Mutating a minibinder against the CheD deamidase

The target is CheD, a probable chemoreceptor glutamine deamidase from bacteria. Its binding site consists mostly of loops, which offer exposed backbone groups alongside hydrophobic side chains.

Target sequence: MTLEGNVIVGIAESAVVRVPLVLETKALGSCLGVAIYDCVAHSAGLLHAMLPERSAARSSARHKNSKFVDSGIRELVDGILKIGGKRLNLRAKIAGGANMFPSIQSSAPGIGARNYETALAVLDDLGIPLVASDVGGNYGRSVLFFTKTLQMLIKSINAADKTT

Starting design, a helical minibinder of 77 residues: MSEEELLKLIARMLKKSDATTPEEQLSMVEQLMEEAKEQIKQNPDDKSKSKEYKDFYKILSIVKKMLEKAIEESKKQ

Folding the sequences together gives this model.
Amino acid sequence: MTLEGNVIVGIAESAVVRVPLVLETKALGSCLGVAIYDCVAHSAGLLHAMLPERSAARSSARHKNSKFVDSGIRELVDGILKIGGKRLNLRAKIAGGANMFPSIQSSAPGIGARNYETALAVLDDLGIPLVASDVGGNYGRSVLFFTKTLQMLIKSINAADKTT
Amino acid sequence: MSEEELLKLIARMLKKSDATTPEEQLSMVEQLMEEAKEQIKQNPDDKSKSKEYKDFYKILSIVKKMLEKAIEESKKQ
């Protein structure tokens, strides 16, 4: 029961809810926060994924789908459809994917950038439009997703809150 | 980098993330540990970089254990 609180999505987790619930996730560094929602019914899910691709992980069978961007997005979509969401109504908003390691840098993209690239590829494969994104940088983010308005509130240190 | 320098770096990263509770700090530490592992994997022939990331990973794992203990102790209250 979350009538007086938000539905909290922890690291490597996801949740699917109906209106009028609010989804929240905190401490997005390189992790990606992905909201997927039905723009008519307002059913929605939020994912806090750590790594880009499930198949790239050693021993991936031991890990939740929601630990990975690719399997996590697919699982989130399935969950929304199971509670009556319609594929054609689905939209996405994304936040996170920071590079928290700027002083120890290689030539290869960090996990944050790869998380975002993977999300774009999966959403494109699923035909789900990306409505908004707030990704990159070198700072952490927290996210609230309001099912009543379909708005995502993005909070970060040293910056004004952003609603998209 | 020395152990002390690495601890200071971790503290700065936690502050930039606005991770204020032990649970939030643990989440950020786990994210940093995954990034260090990935950097080691992507630089297999650069032993200097690999050592830097391995040293960082060691310190992060100590910080992770301290945070896990703090979280567990708070549940006993």

The binder's second helix lies against target Lys26 to Cys31 and reaches target Ile111 and Arg114. Its first helix meets target Phe101, Asn138 and Gly140, and its third meets target Phe101 and Ile104. All structures and outcomes here come from computational prediction and assessment of the interface, not from measurement.

Each design is made from, and compared with, the best so far, called the working design. Target residues are labelled as such; all others belong to the binder.

1. Asp18Asn + Ser27Ala leaves predicted binding about the same. In the loop after the first helix, Asp18 rests on target Ile157, whereas asparagine only grazes target Ser156. On the second helix, Ala27 settles against target Ile11, which serine merely brushed. These small changes may offset each other, and neither is kept.

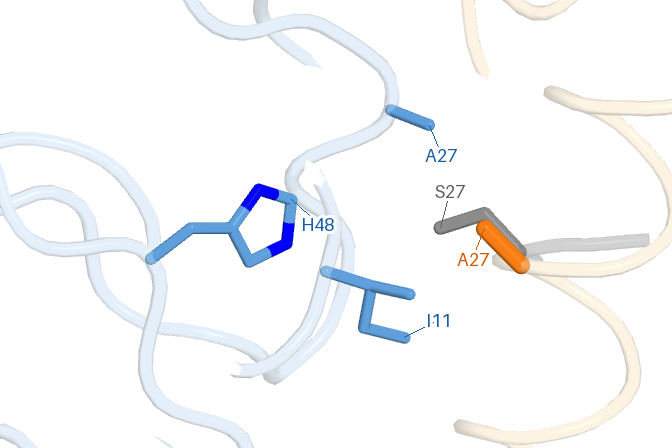
Ser27Ala near target Ile11, Ala27 and His48, with the old side chain in gray, the new one in orange and target residues in blue. Here and below, any dashes link polar atoms that lie close in one sampled model; the description keeps to bonds found in a majority of the models.

2. Lys16Arg + Glu24Lys + Glu30Arg gives a predicted loss. Arg16 retains the hydrogen bonds to the backbone of target Asn138 and Gly140, and Arg30 leans on target Ile11. Lys24, however, replaces a salt bridge to target Lys26 with a pairing of like charges. That is a plausible cause, though it is not tested alone. The starting design stays.

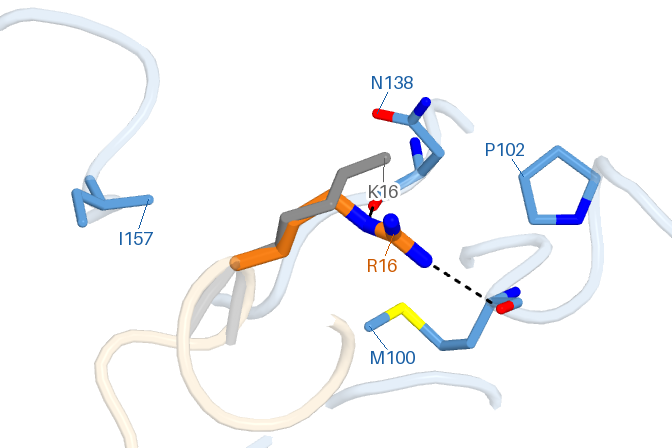
Lys16Arg with target Met100, Pro102, Asn138 and Ile157.

3. Met28Ser + Gln31Ile + Leu32Lys causes a large predicted loss. The binder cannot be placed reliably, so only the old contacts offer clues. Met28 lay against target Ala27 and Gly29, Leu32 against target Phe101, and Gln31 hydrogen-bonded to the backbone of target Ala27, Gly29, Ser30 and Cys31. Isoleucine's side chain cannot form such bonds, and serine and lysine are poor hydrophobic substitutes. The mutations are discarded.

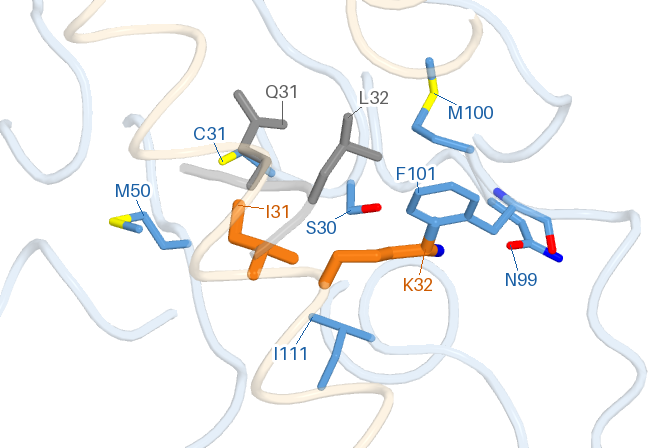
Gln31Ile + Leu32Lys with target Ser30, Cys31, Met100 and Phe101.

4. Met13Ala brings a predicted gain. On the first helix, methionine pressed against target Phe101, while alanine only brushes target Met100. Elsewhere, binder Gln42 picks up contact with target Ala108. The smaller residue may let the binder sit more comfortably against this loop, even with less direct contact. This becomes the working design.

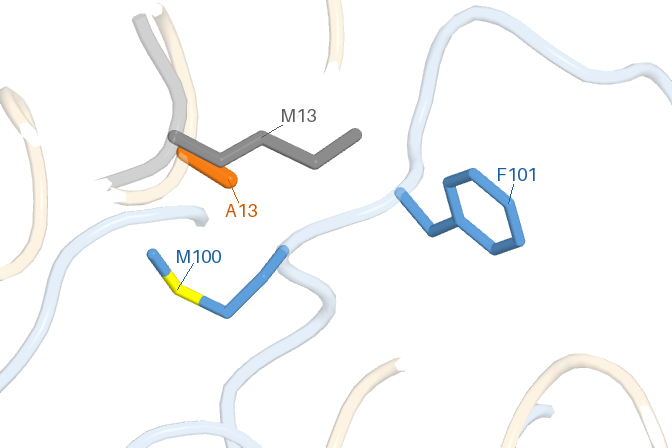
Met13Ala beside target Met100 and Phe101.

5. With Lys15Leu + Met28Val, the predicted loss is large. Position 15 hardly reaches target Ile157 with either residue. Met28 spanned target Ala27, Gly29 and Met100, but the shorter, branched valine only skims target Ala27. Lost packing on the second helix seems the likelier explanation, and both mutations are dropped.

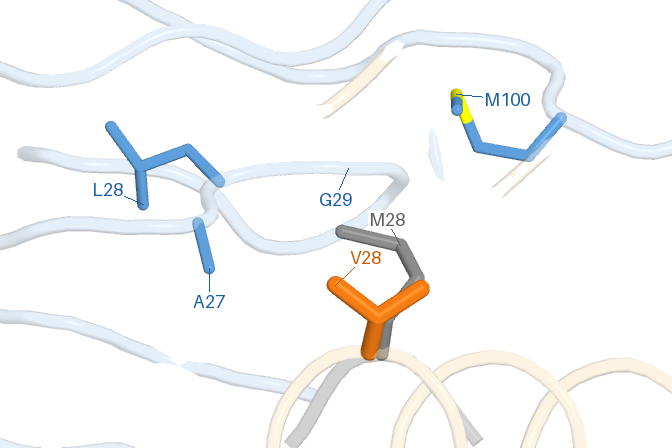
Met28Val with target Ala27, Leu28, Gly29 and Met100.

6. Glu35Met produces a large predicted loss. Glu35, on the second helix, lay against target Gly110 and Ile111 and hydrogen-bonded to the latter's backbone. Methionine instead contacts target Phe101 and Gln105, and binder Gln42 leaves target Ala108. New hydrophobic contact apparently cannot replace the glutamate's polar anchoring, so Glu35 stays.

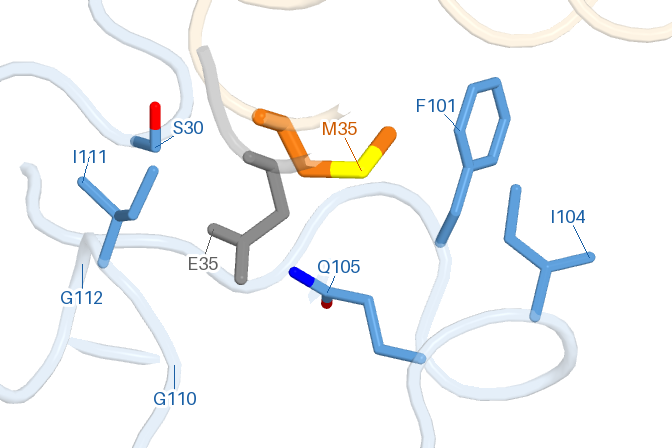
Glu35Met among target Phe101, Gln105, Gly110 and Ile111.

7. Tyr53Phe makes no appreciable difference to the prediction. Either ring on the third helix rests against target Ile104, which suggests that the hydroxyl adds little. The working design keeps tyrosine.

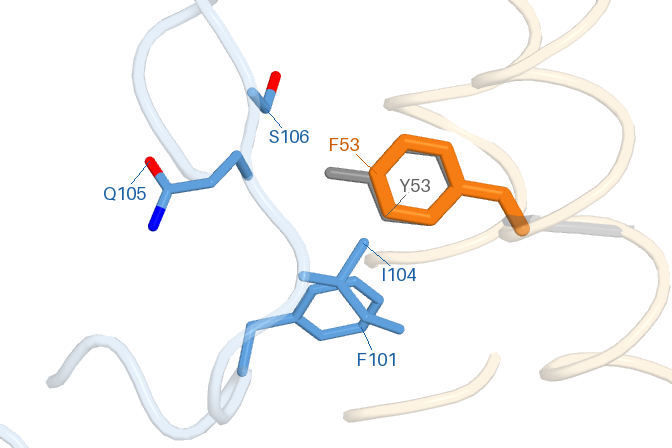
Tyr53Phe near target Phe101, Ile104, Gln105 and Ser106.

8. Ser27Phe + Gln31Glu leads to a large predicted loss. Phe27 adds contact with target Gly10, Lys26 and Ala27. Glu31 still bonds to the backbone of target Gly29, Ser30 and Cys31, but no longer to target Ala27, consistent with losing glutamine's hydrogen-bond donor. Binder Met28 also leaves target Gly29, and binder Glu34 leaves target Leu51. The bulky ring, the new charge or the missing donor could be responsible; neither mutation is kept.

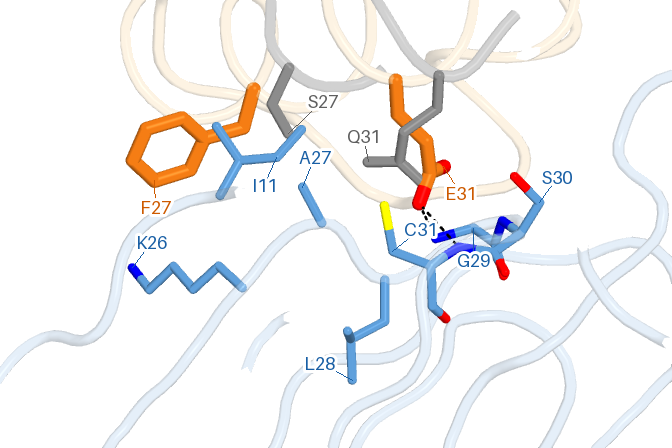
Ser27Phe + Gln31Glu with target Ile11 and Lys26 through Cys31.

9. For Lys16Arg, the prediction is essentially unchanged. The bond between this residue's backbone and that of target Gly140 persists, and arginine adds hydrogen bonds to the backbone of target Met100 and Asn138. The contacts do not explain why these bring no clear benefit. The working design is unaltered.

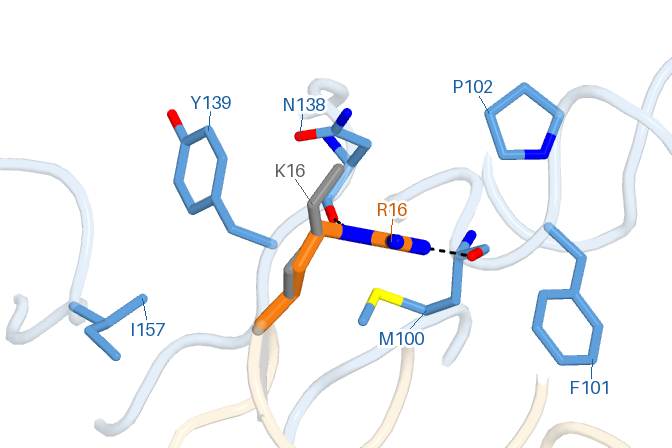
Lys16Arg near target Met100, Pro102, Asn138 and Tyr139.

10. Lys16Arg + Glu38Ala + Phe56Ile yields a predicted gain. Arg16 again bonds to the backbone of target Met100 and Asn138, and now also lies against target Tyr139. On the second helix, Ala38 gives up a salt bridge to target Arg114 but still meets target Ile111. On the third, Ile56 preserves contact with target Phe101, which binder Leu32 also joins. Since Lys16Arg alone was neutral, the gain seems to need one or both smaller residues. All three mutations enter the working design.

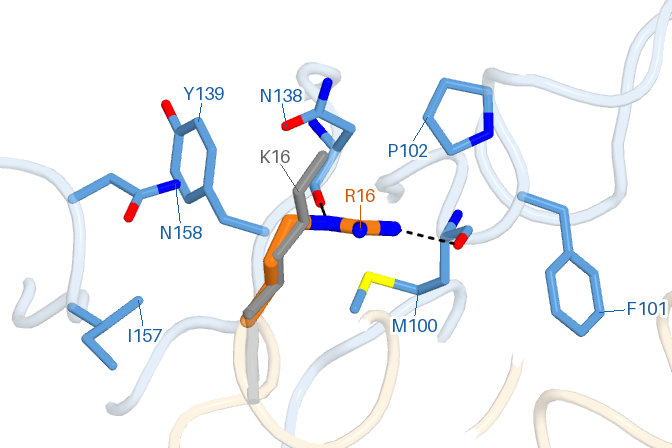
Lys16Arg among target Met100, Phe101, Asn138, Tyr139 and Asn158.

11. Arg16Tyr + Ala19Phe + Glu30Asp results in a large predicted loss. Tyr16 lies against target Tyr139, Ile157 and Asn158 but lacks arginine's bonds to target Met100 and Asn138. Loop residue 19, previously without a stable contact, now reaches target Ala27, while position 30 stays peripheral. The added rings may fit poorly or fail to repay the lost hydrogen bonds. The design is set aside.

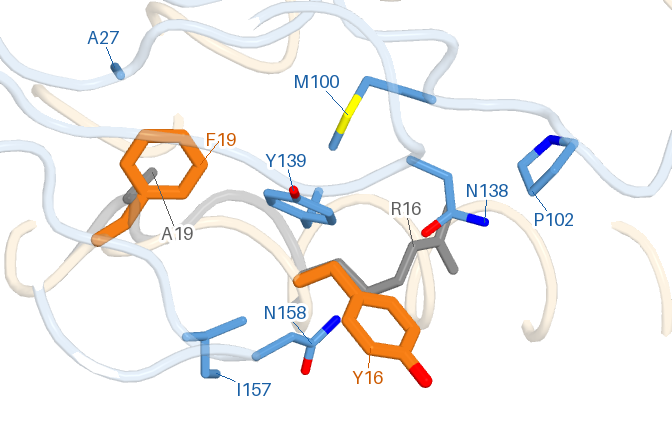
Arg16Tyr + Ala19Phe with target Ala27, Met100, Asn138, Tyr139 and Ile157.

12. Ala13Met + Lys15Gln + Arg16Lys shows a predicted loss. Met13 returns to target Phe101 as binder Leu9 loses contact with that ring. Lys16 retains only the backbone bond to target Gly140, and position 15 remains marginal. The result fits the earlier preference for alanine at 13, although losing arginine may contribute. Ala13, Lys15 and Arg16 stay.

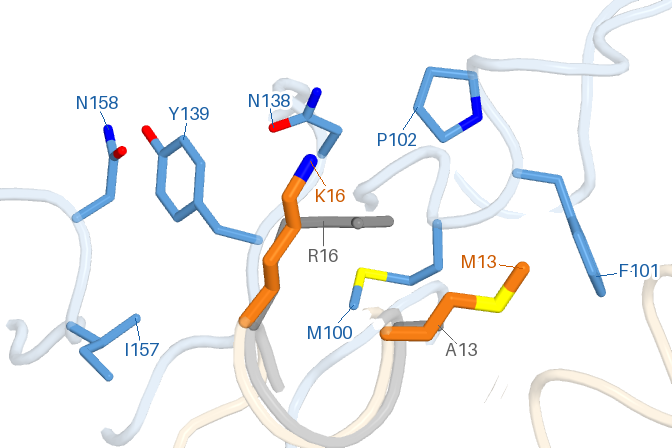
Ala13Met + Arg16Lys near target Met100, Phe101, Asn138 and Tyr139.

13. Asp18Gly + Gln39Glu comes out as a predicted loss. Gln39, on the second helix, hydrogen-bonded to target Ser106. Glu39 instead bonds to the backbone of target Ile111, while binder Glu35 loses its own bond there, suggesting that the glutamates compete. Gly18 makes only faint contact with target Ile157 and may loosen the binder's loop. Neither is carried forward.

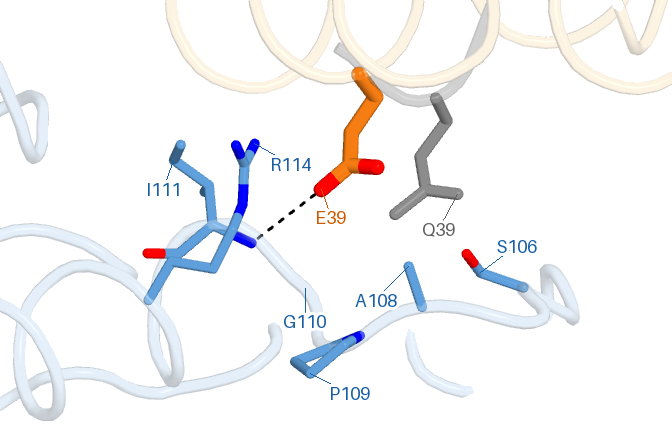
Gln39Glu with target Ser106, Pro109, Ile111 and Arg114.

14. From Glu24Asp + Met28Val + Gln39Glu comes a large predicted loss. The shorter Asp24 loses the salt bridge to target Lys26, and Val28 keeps target Ala27 but not Gly29 or Met100. Glu39 again switches from target Ser106 to target Ile111. Shortened side chains probably weaken the second helix's fit despite new hydrogen bonds elsewhere, though the effects cannot be separated. The working design stands.

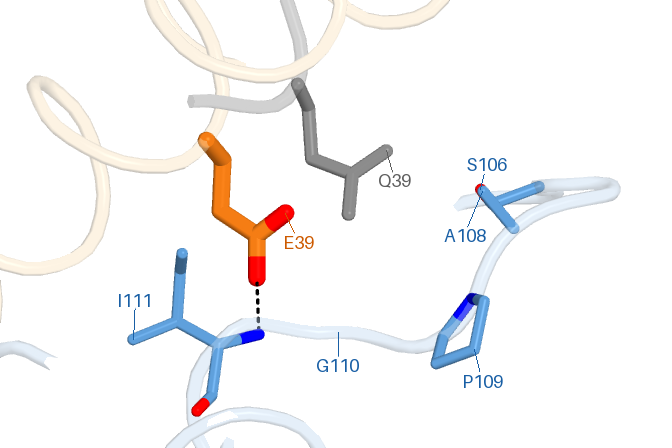
Gln39Glu near target Ser106, Ala108, Gly110 and Ile111.

15. Ser17Phe incurs a predicted loss. Serine, on the first helix, only grazed the target, whereas phenylalanine contacts target Gly29, Ala98, Met100 and Asn138 through Gly140. Meanwhile, binder Glu24 loses packing against target Lys26, and binder Ser27 against target Ile11. The ring may act as a wedge that shifts the neighbouring helix, and serine is retained.

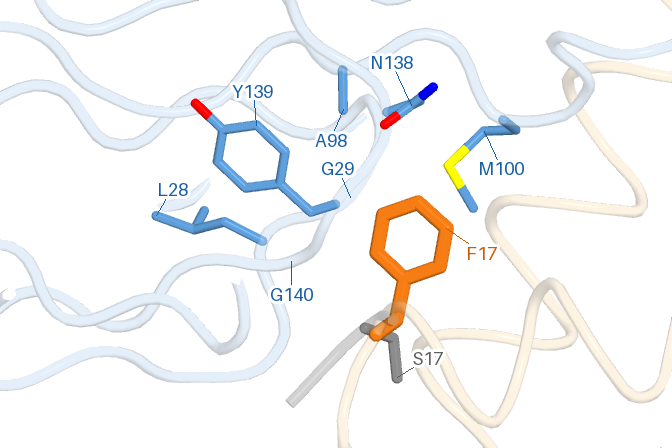
Ser17Phe among target Gly29, Ala98, Met100 and Asn138 through Gly140.

16. Lys15Ile + Glu30Val amounts to neither a predicted gain nor a loss. Position 15 still just brushes target Ile157, and position 30 target Met50, although binder Ser27 loses its packing against target Ile11. Both mutated sites seem too peripheral for hydrophobic residues to help. The mutations are not adopted.

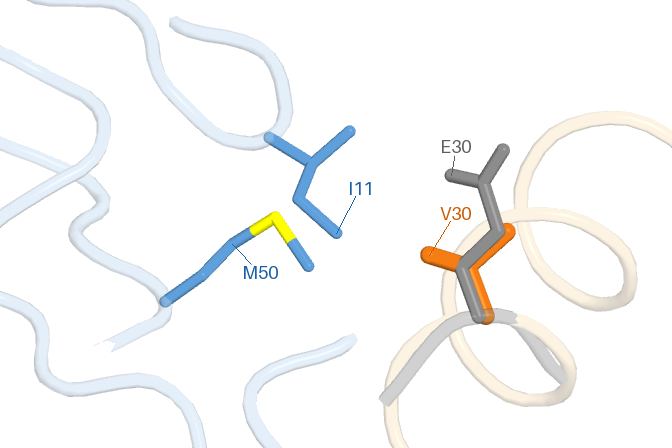
Glu30Val beside target Ile11 and Met50.

17. Ser27Asp + Glu52Asp delivers a predicted gain. Asp27 rests on target Ile11 as serine did, and Asp52, on the third helix, gives up a faint contact with target Ile104. Binder Arg16 gains packing against target Pro102 and Asn138. The contacts at the mutated sites do not explain the gain, and neither mutation can be credited alone. Both join the working design.

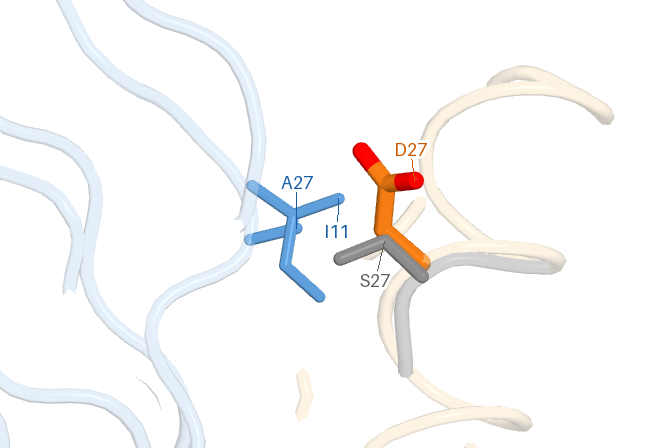
Ser27Asp beside target Ile11 and Ala27.

18. Leu9Pro + Leu32Glu carries a large predicted loss. Pro9 keeps contact with target Phe101 but loses target Ile104, and proline may distort the first helix. Glu32 still meets target Met100 and Phe101, but puts a charge where leucine matched their hydrophobic surfaces. Either change could be costly, and both are discarded.

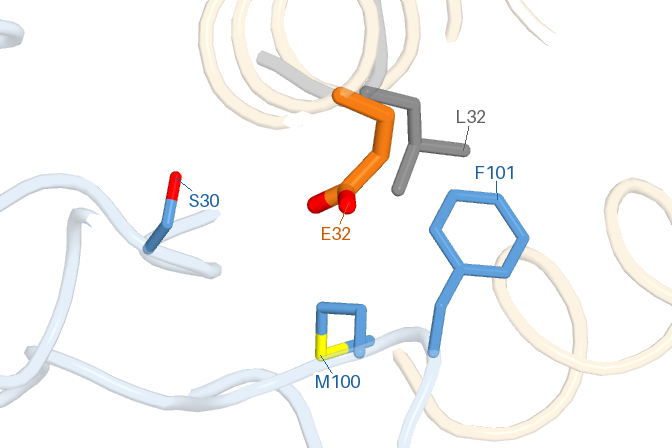
Leu32Glu with target Ser30, Met100 and Phe101.

The best overall is design 17, with a large predicted gain over the start and a confidently modelled interface. It carries Met13Ala + Lys16Arg + Ser27Asp + Glu38Ala + Glu52Asp + Phe56Ile.

Final sequence: MSEEELLKLIARALKRSDATTPEEQLDMVEQLMEEAKAQIKQNPDDKSKSKDYKDIYKILSIVKKMLEKAIEESKKQ

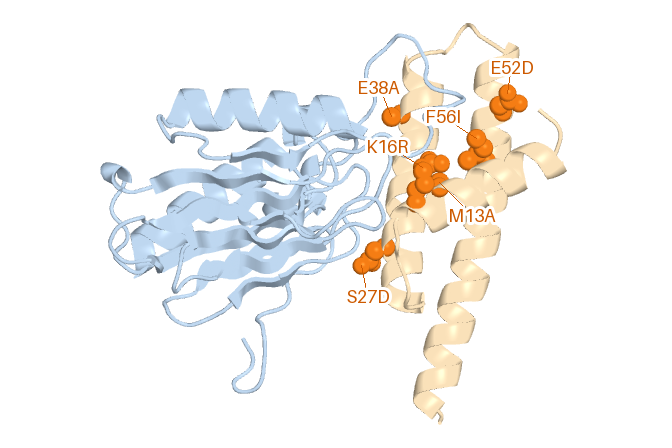
The whole final complex, with the target in pale blue, the binder in pale orange and side chains that differ from the start as orange spheres.

Against this target, the predictions favor polar side chains that meet exposed backbone. Binder Gln31 offers both a donor and an acceptor to the target loop from Ala27 to Cys31. Glu35 anchors at target Ile111, a role supported by its replacement alone. Arg16 links target Met100 and Asn138, though it appears in a gain only alongside other mutations. At position 24, the models favor an acidic residue long enough to reach target Lys26.

Around these anchors, they favor hydrophobic packing of suitable size: a long methionine at 28, leucines at 9 and 32 against target Phe101, and a small alanine at 13. Either tyrosine or phenylalanine at 53 covers target Ile104. Ala38 and Ile56 are supported only in combination with Arg16, and Asp27 and Asp52 only as a pair.

The predictions argue against bulk at 13 or 17 and methionine at 35. With less certainty, because the mutations came in groups, they also disfavor shortening 28, replacing Gln31 or Glu24, and introducing a charge at 32, glutamate at 39, proline at 9 or aromatic rings at 16, 19 or 27. Extra contact tends to be a poor trade in these models when it displaces the backbone hydrogen bonds and packing already in place.